Side-chain swaps in a minibinder against an HTH asnC-type domain-containing protein

The target is an HTH asnC-type domain-containing protein from Pseudomonadota.

Target sequence: MNDLDRTDLKILRELAQDGRLGWRELAERINLTLTPTLRRVRRLEEEGYIQGYAARLDEGRLAGRMIAFVSVTLASQAEDVISRFEEQIALAPEVMSCFLMTGDADYSLRVVVRDLDDYHQFLTRTLTRIPGVAHIKSSFALKSILQRNAPPL

Starting binder sequence: RRRRRRLRRRRYRVRYRDYDGEDHEVDVVEYLDLDTGDVYPAPDSEESFLEILERAVEVEIDPIDVDD

This is the structural model for those sequences.
């Protein structure tokens, strides 16, 4: 894969801050004219450095202000148990991230709900109904300090 | 036959640490309505799940008696 040059990185930094930035304004900021700017943006999209554009949404106001960090241990490491768990988690809109982990637990989830009653419903209707779930450990975030949307560039 | 709700009994071993730093271990039993997904506390449950969640800084849950 090709290395990114300095101009490519500047494009990525600008678009990471404002994905609705007009192409002429982007071109001005990177010291190019419009056509070479668009060519670089298209290449960055085609090569997958830009995976898409989406609004940043206020999670707390729209989905809920309670964040649970949930560790899950499966009863078995059989591939079908793992695949089914991951498929079911992908369907759960409360789950904002899911990572396969080293260490004692198999998965770490970040779950967003409105309140404890919602979390109780998530546990009983969704998480504990997934075949193979053997152990769940929950703790709640008291405060959200930092949540980044873009990698360091 | 007909007007009977279809309830499934669910049992969990729950371990939690409360705000005083004390550790607890209880069995929680609930009924799940298979048609609606509503959850009802069972009268033989040692504590309710929601009460535990309100008092606990950290909760560990093992499903142990799952029908179907």

All structures and outcomes described here are predictions from a structural model and have not been measured.

1. The first step combines Val57Phe, Glu58Thr and Glu60Pro in the binder's fourth strand. Val57 grazes the target's Ser139, Glu58 forms a salt bridge with its Lys137, and Glu60 lies against its His135 and Lys137. With these swaps, the predicted interaction is severely undermined. No reliable pose emerges. Proline may distort a strand that pairs with the target's backbone, but the lost charges or added bulk could also matter.

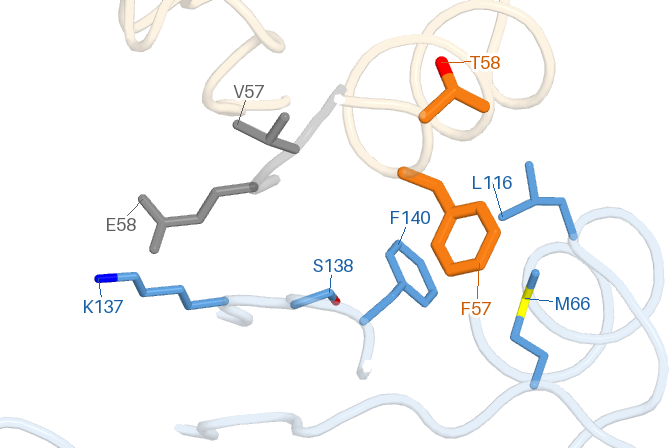
Val57Phe and Glu58Thr near target Leu116, Lys137, Ser138 and Phe140, with old side chains gray, new ones orange and target residues blue. Throughout, dashed lines are the polar contacts of just the one model drawn; a bond that most other predictions lack is treated as absent in the text.

2. Glu30Pro replaces a second-strand residue that hydrogen-bonds to the target's His120. Of the starting design and this variant, the better predicted binder is by far the starting design. The variant cannot be placed with confidence. Proline cannot make that bond and lacks a backbone NH, so it probably also unsettles the binder's sheet.

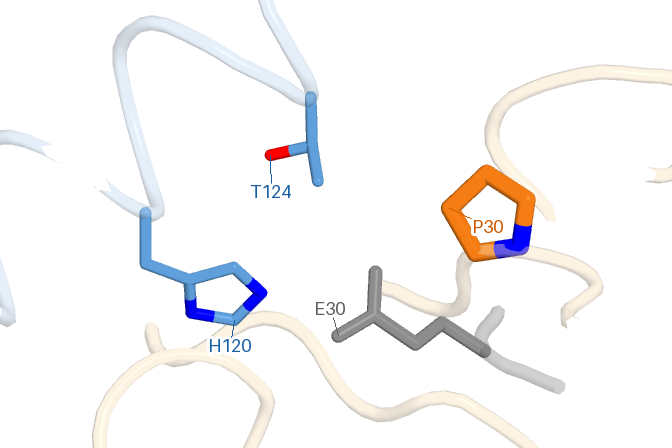
Glu30Pro, overlaid on the earlier pose, with target His120 and Thr124.

3. This step combines Leu32Ile, Asp38Ser, Leu53Val and Glu58Leu. Leu32 rests on the target's Arg129, and the helical Leu53 on its Leu116, Tyr119 and His120; Asp38 and Glu58 form salt bridges with its Arg125 and Lys137, respectively. According to the prediction, the variant binds far worse than the starting design. Its pose is uncertain. Removing two salt bridges and reshaping two hydrophobic contacts could each contribute.

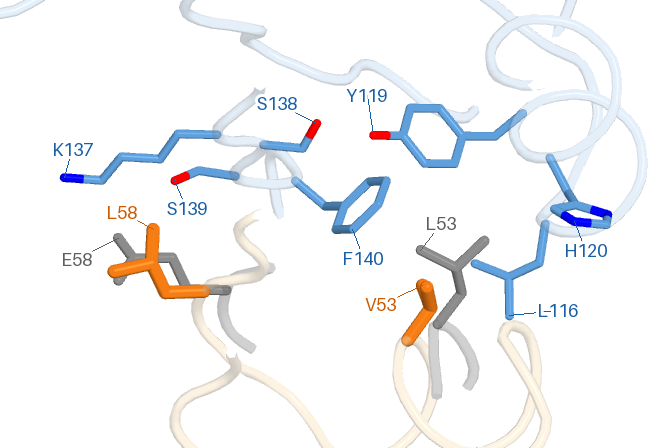
Leu53Val and Glu58Leu with target Leu116, Tyr119, His120 and Lys137 to Phe140.

4. Phe49Met changes a helix residue that leans on the target's His120. Due to this swap, the predicted interaction is reinforced, and the variant becomes the best design so far. Met49 keeps the contact, while binder Leu32 gains target Thr124 and binder Leu53 gains target Phe140. A flexible chain may settle against the target's helix more easily than a rigid ring.

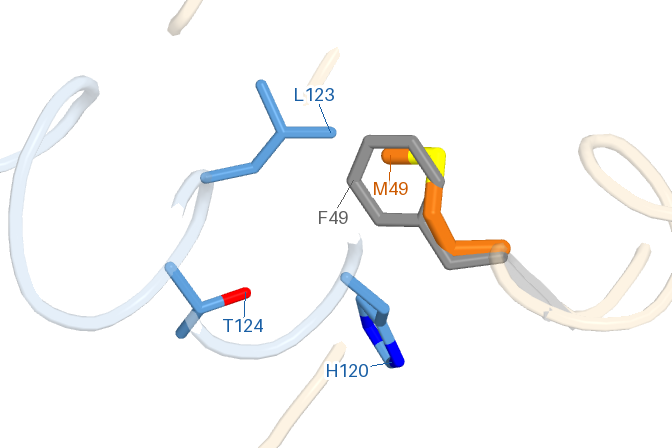
Phe49Met with target His120, Leu123 and Thr124.

5. Ile61Val shortens a fourth-strand residue that touches the target's Leu123 and pairs with the backbone of its Ile136. Of the best design so far and this variant, the better predicted binder is the variant, which is carried forward. Val61 keeps the backbone bond, and binder Met49 takes over the contact with Leu123. Binder Asp68 also gains a salt bridge with target Arg129. Valine suits a strand and may leave room for the methionine.

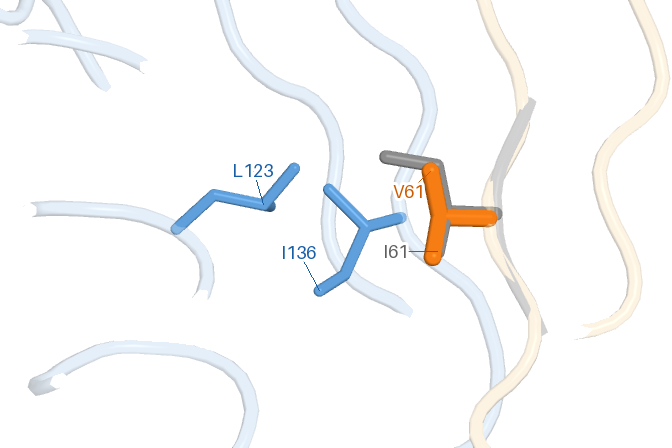
Ile61Val with target Leu123 and Ile136.

6. Arg10Gln replaces a first-strand residue that hydrogen-bonds to the backbone of the target's Thr128 but sits near the like charge of its Arg129. The variant is predicted to bind about as well as the best design so far and is not kept. Gln10 only brushes target Thr124, Thr128 and Arg129. Relief from repulsion may be offset as the hydrogen bond and the Asp68 salt bridge disappear and binder Arg8 approaches Arg129.

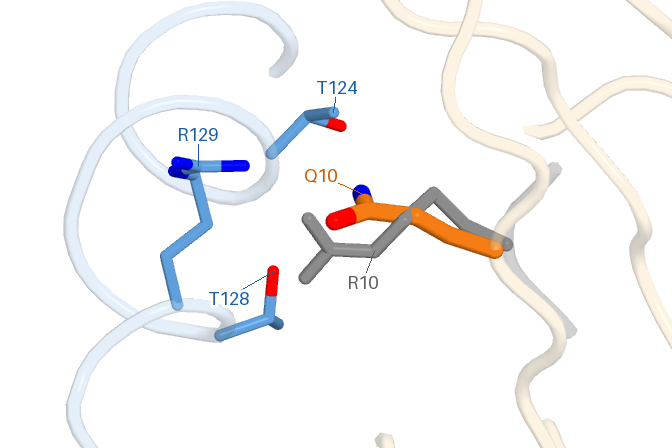
Arg10Gln with target Thr124, Thr128 and Arg129.

7. Leu32Tyr, Leu34Ile and Leu53Val come together. Leu32 rests on the target's Arg129, the loop residue Leu34 grazes it, and Leu53 now touches target Tyr119 and His120. The predicted interaction is greatly weakened. Tyr32 and Ile34 keep their predecessors' contacts, whereas Val53 touches target Leu116, Tyr119 and Phe140 but leaves His120. The Asp68 salt bridge is also lost. Position 53 is a plausible cause, although this step does not isolate it.

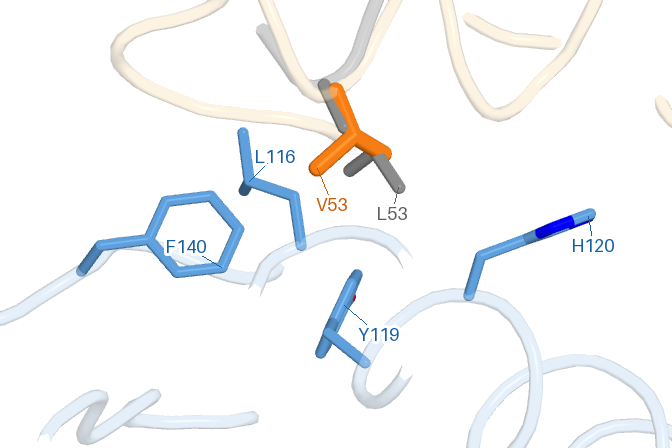
Leu53Val with target Leu116, Tyr119, His120 and Phe140.

8. Glu60Asp shortens an acid that lies against the target's His135 and Lys137 and hydrogen-bonds to the histidine. Between the variant and the best design so far, the prediction favors neither, and the swap is set aside. Asp60 touches only Lys137, so keeping a negative charge beside the lysine may be enough.

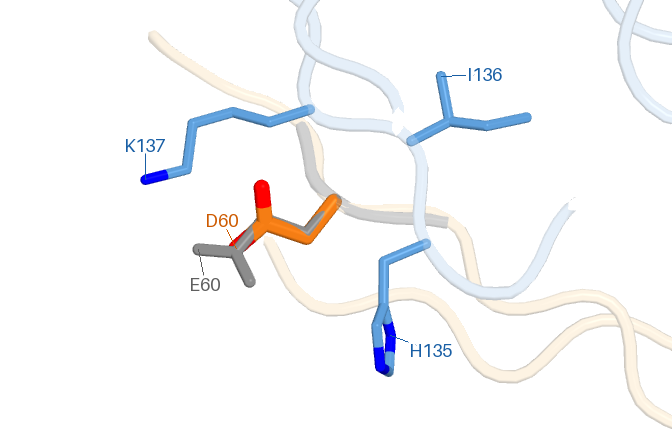
Glu60Asp with target His135, Ile136 and Lys137.

9. Arg10Asn again replaces the arginine that bonds to the backbone of target Thr128, near Arg129. In the model, the variant binds much like the best design so far, which stays. Asn10 just reaches target Thr124, and the Asp68 salt bridge is lost. As with glutamine, losing these bonds and removing a repulsion may roughly cancel.

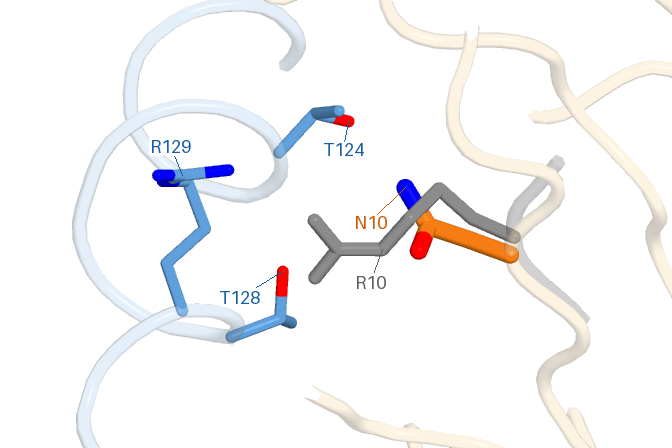
Arg10Asn with target Thr124, Thr128 and Arg129.

10. This step combines Arg10Leu, Leu32Ile and Met49Asn. Arg10 bonds to the target's Thr128, Leu32 rests on its Arg129, and Met49 covers its His120 and Leu123. Together the swaps sharply undermine the predicted interaction. No dependable pose is found. Short, polar asparagine probably suits the patch around Leu123 poorly, though the other swaps may share the responsibility.

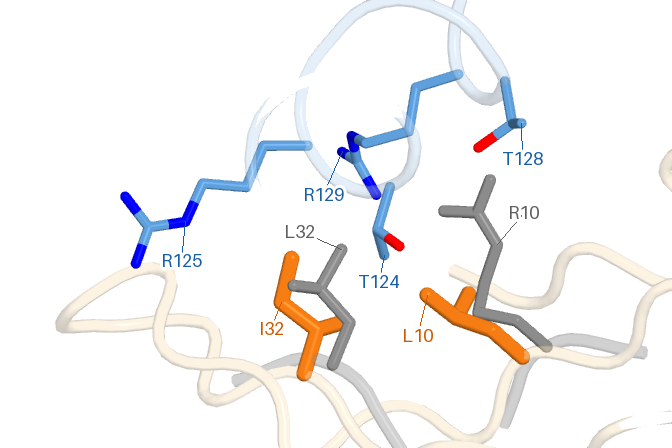
Leu32Ile and Arg10Leu with target Thr124, Arg125, Thr128 and Arg129.

11. Leu53Val is made alone, at the helix position touching the target's Tyr119 and His120. Of the two designs, the best so far is by a wide margin the better predicted binder. Val53 touches target Leu116 and Tyr119 but again misses His120, and the Asp68 salt bridge goes, as it does in harmless steps. Valine is shorter than leucine and less suited to a helix, which likely explains the loss here and could suffice in steps 3 and 7.

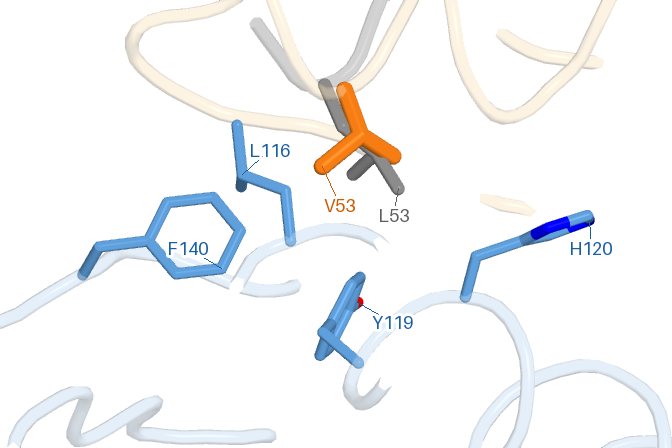
Leu53Val alone, with target Leu116, Tyr119, His120 and Phe140.

12. Val59Ile enlarges a fourth-strand residue whose backbone pairs with the target's Ser138. According to the prediction, the variant binds no differently from the best design so far, and it is not adopted. Ile59 keeps the bond and also packs against the serine. The backbone pairing, which either residue supports, seems to matter more than the extra carbon.

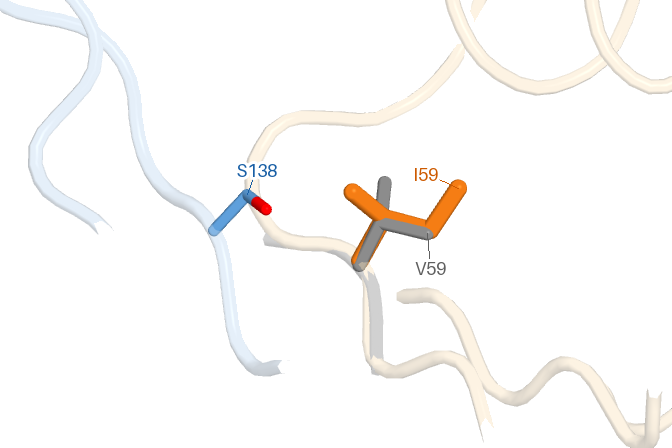
Val59Ile with target Ser138.

13. Arg8Leu, Val39Ile and Glu60Asp are combined. Arg8 has no stable contact, Val39 in the third strand sits on the target's His120 and Thr124, and Glu60 meets its His135 and Lys137. Due to these swaps, the predicted interaction is strengthened, and all three are carried forward. Leu8 grazes target Arg129, Ile39 additionally reaches target Gln121, and Asp60 touches both of the glutamate's partners. The Asp68 salt bridge is lost. Since Glu60Asp alone is neutral, fuller packing at 39 or less positive charge near Arg129 may be responsible.

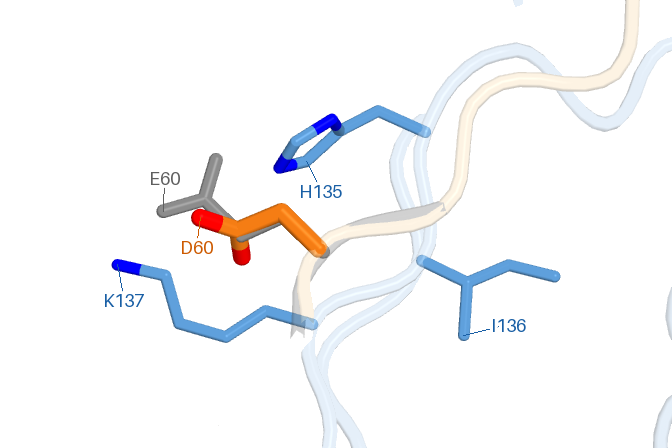
Glu60Asp with target His135, Ile136 and Lys137.

14. This step combines Arg10Gln, Val26Ala, Tyr31Asp and Asp68Gln. Arg10 now hydrogen-bonds to the target's Thr124 and Thr128, still near its Arg129; the other three have no lasting contact. Of the variant and the best design so far, the prediction prefers the variant, and all four swaps are kept. The terminal Gln68 hydrogen-bonds to the backbone of target Thr128, Gly132 and Val133 and lies against Arg129, Ile130 and Pro131. Binder Gln10 and Val66 pack against Arg129, while Ala26 and Asp31 make no steady contact. Glutamine's amide can both donate and accept hydrogen bonds and may anchor the tail, though its effect is not isolated.

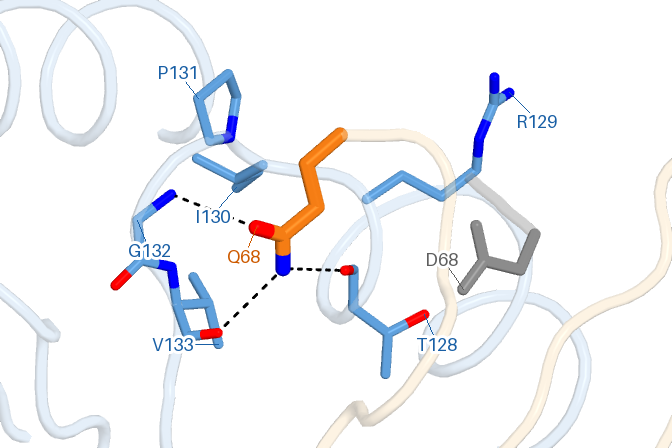
Asp68Gln with target Thr128 to Val133, the old binder overlaid on the new pose.

15. Leu50Phe, Glu58Asp and Asp67Glu come together. The helical Leu50 touches the target's Leu116 and Asp117, Glu58 lies along its Lys137, and Asp67 skims its Arg129. The variant is predicted to bind worse than the best design so far. Phe50 adds target His120, Asp58 forms a salt bridge with Lys137, and Glu67 still skims Arg129. Binder Asp60, however, loses a hydrogen bond to target His135, which may outweigh those gains.

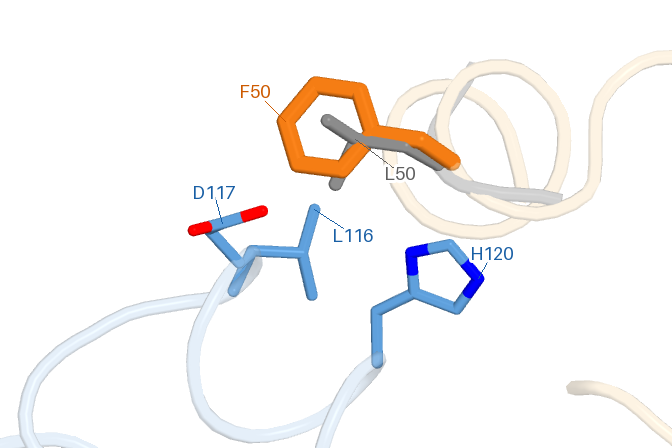
Leu50Phe with target Leu116, Asp117 and His120.

16. Glu58Asp alone shortens the side chain lying along the target's Lys137. Due to this swap, the predicted interaction is weakened. Asp58 touches target Ser139 instead. Binder Asp62 packs against target His135 as Asp60 leaves it, and binder Val66 leaves target Arg129. Both Asp58 variants lose the Asp60 hydrogen bond, with or without a salt bridge at 58, suggesting that the longer glutamate helps position this strand.

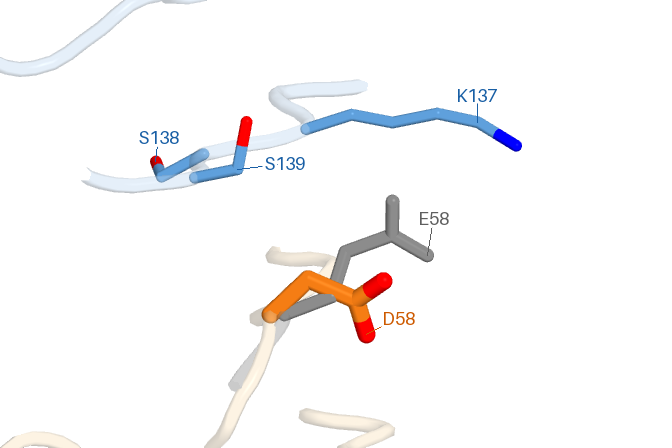
Glu58Asp with target Lys137, Ser138 and Ser139.

17. Leu32Phe, Leu50Ile, Leu53Ala and Gln68Asn are combined. Leu32 rests on the target's Arg125 and Arg129, Leu50 on its Leu116 and Asp117, and Leu53 on its Leu116, Tyr119 and His120; Gln68 bonds to its backbone at Thr128, Gly132 and Val133. Of the two designs, the best so far is much the stronger predicted binder. The variant has no trustworthy pose. Alanine probably leaves a gap at 53, and asparagine may fall short of the target's loop, but no swap is isolated.

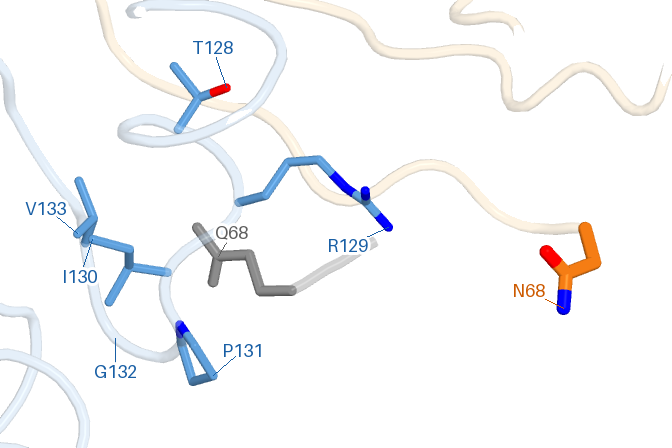
Gln68Asn, overlaid on the earlier pose, with target Thr128 to Val133.

The best design overall comes from step 14 and carries Arg8Leu, Arg10Gln, Val26Ala, Tyr31Asp, Val39Ile, Phe49Met, Glu60Asp, Ile61Val and Asp68Gln. It is predicted to bind far better than the starting design, with a confidently modelled interface.

Final binder sequence: RRRRRRLLRQRYRVRYRDYDGEDHEADVVEDLDLDTGDIYPAPDSEESMLEILERAVEVDVDPIDVDQ

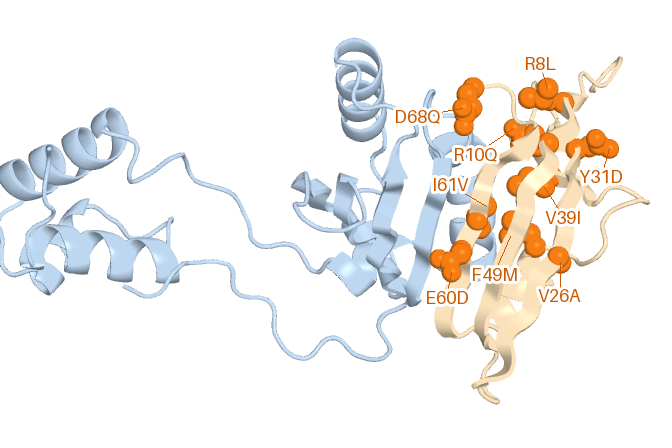
The final complex, with the target pale blue, the binder pale orange and the changed side chains as orange spheres.

The predictions favor a binder that pairs with the target's strand and covers the neighboring helix. Binder positions 59 and 61 make backbone bonds to target Ser138 and Ile136, with valine or isoleucine at 59 and preferably valine at 61. Facing target Lys137 and His135, glutamate is favored at 58, and either acid serves at 60. Against the target's helix, the model favors leucine at 53 and methionine at 49, supported by Leu32, Ile39, Leu50 and hydrogen bonds from Glu30. Near target Arg129, the best design has uncharged residues at 8 and 10 and a glutamine at 68 reaching the backbone, although these features help only in combinations with other swaps. The predictions argue against shortening Leu53 or Glu58 and against proline in the contacting strands, most clearly at 30.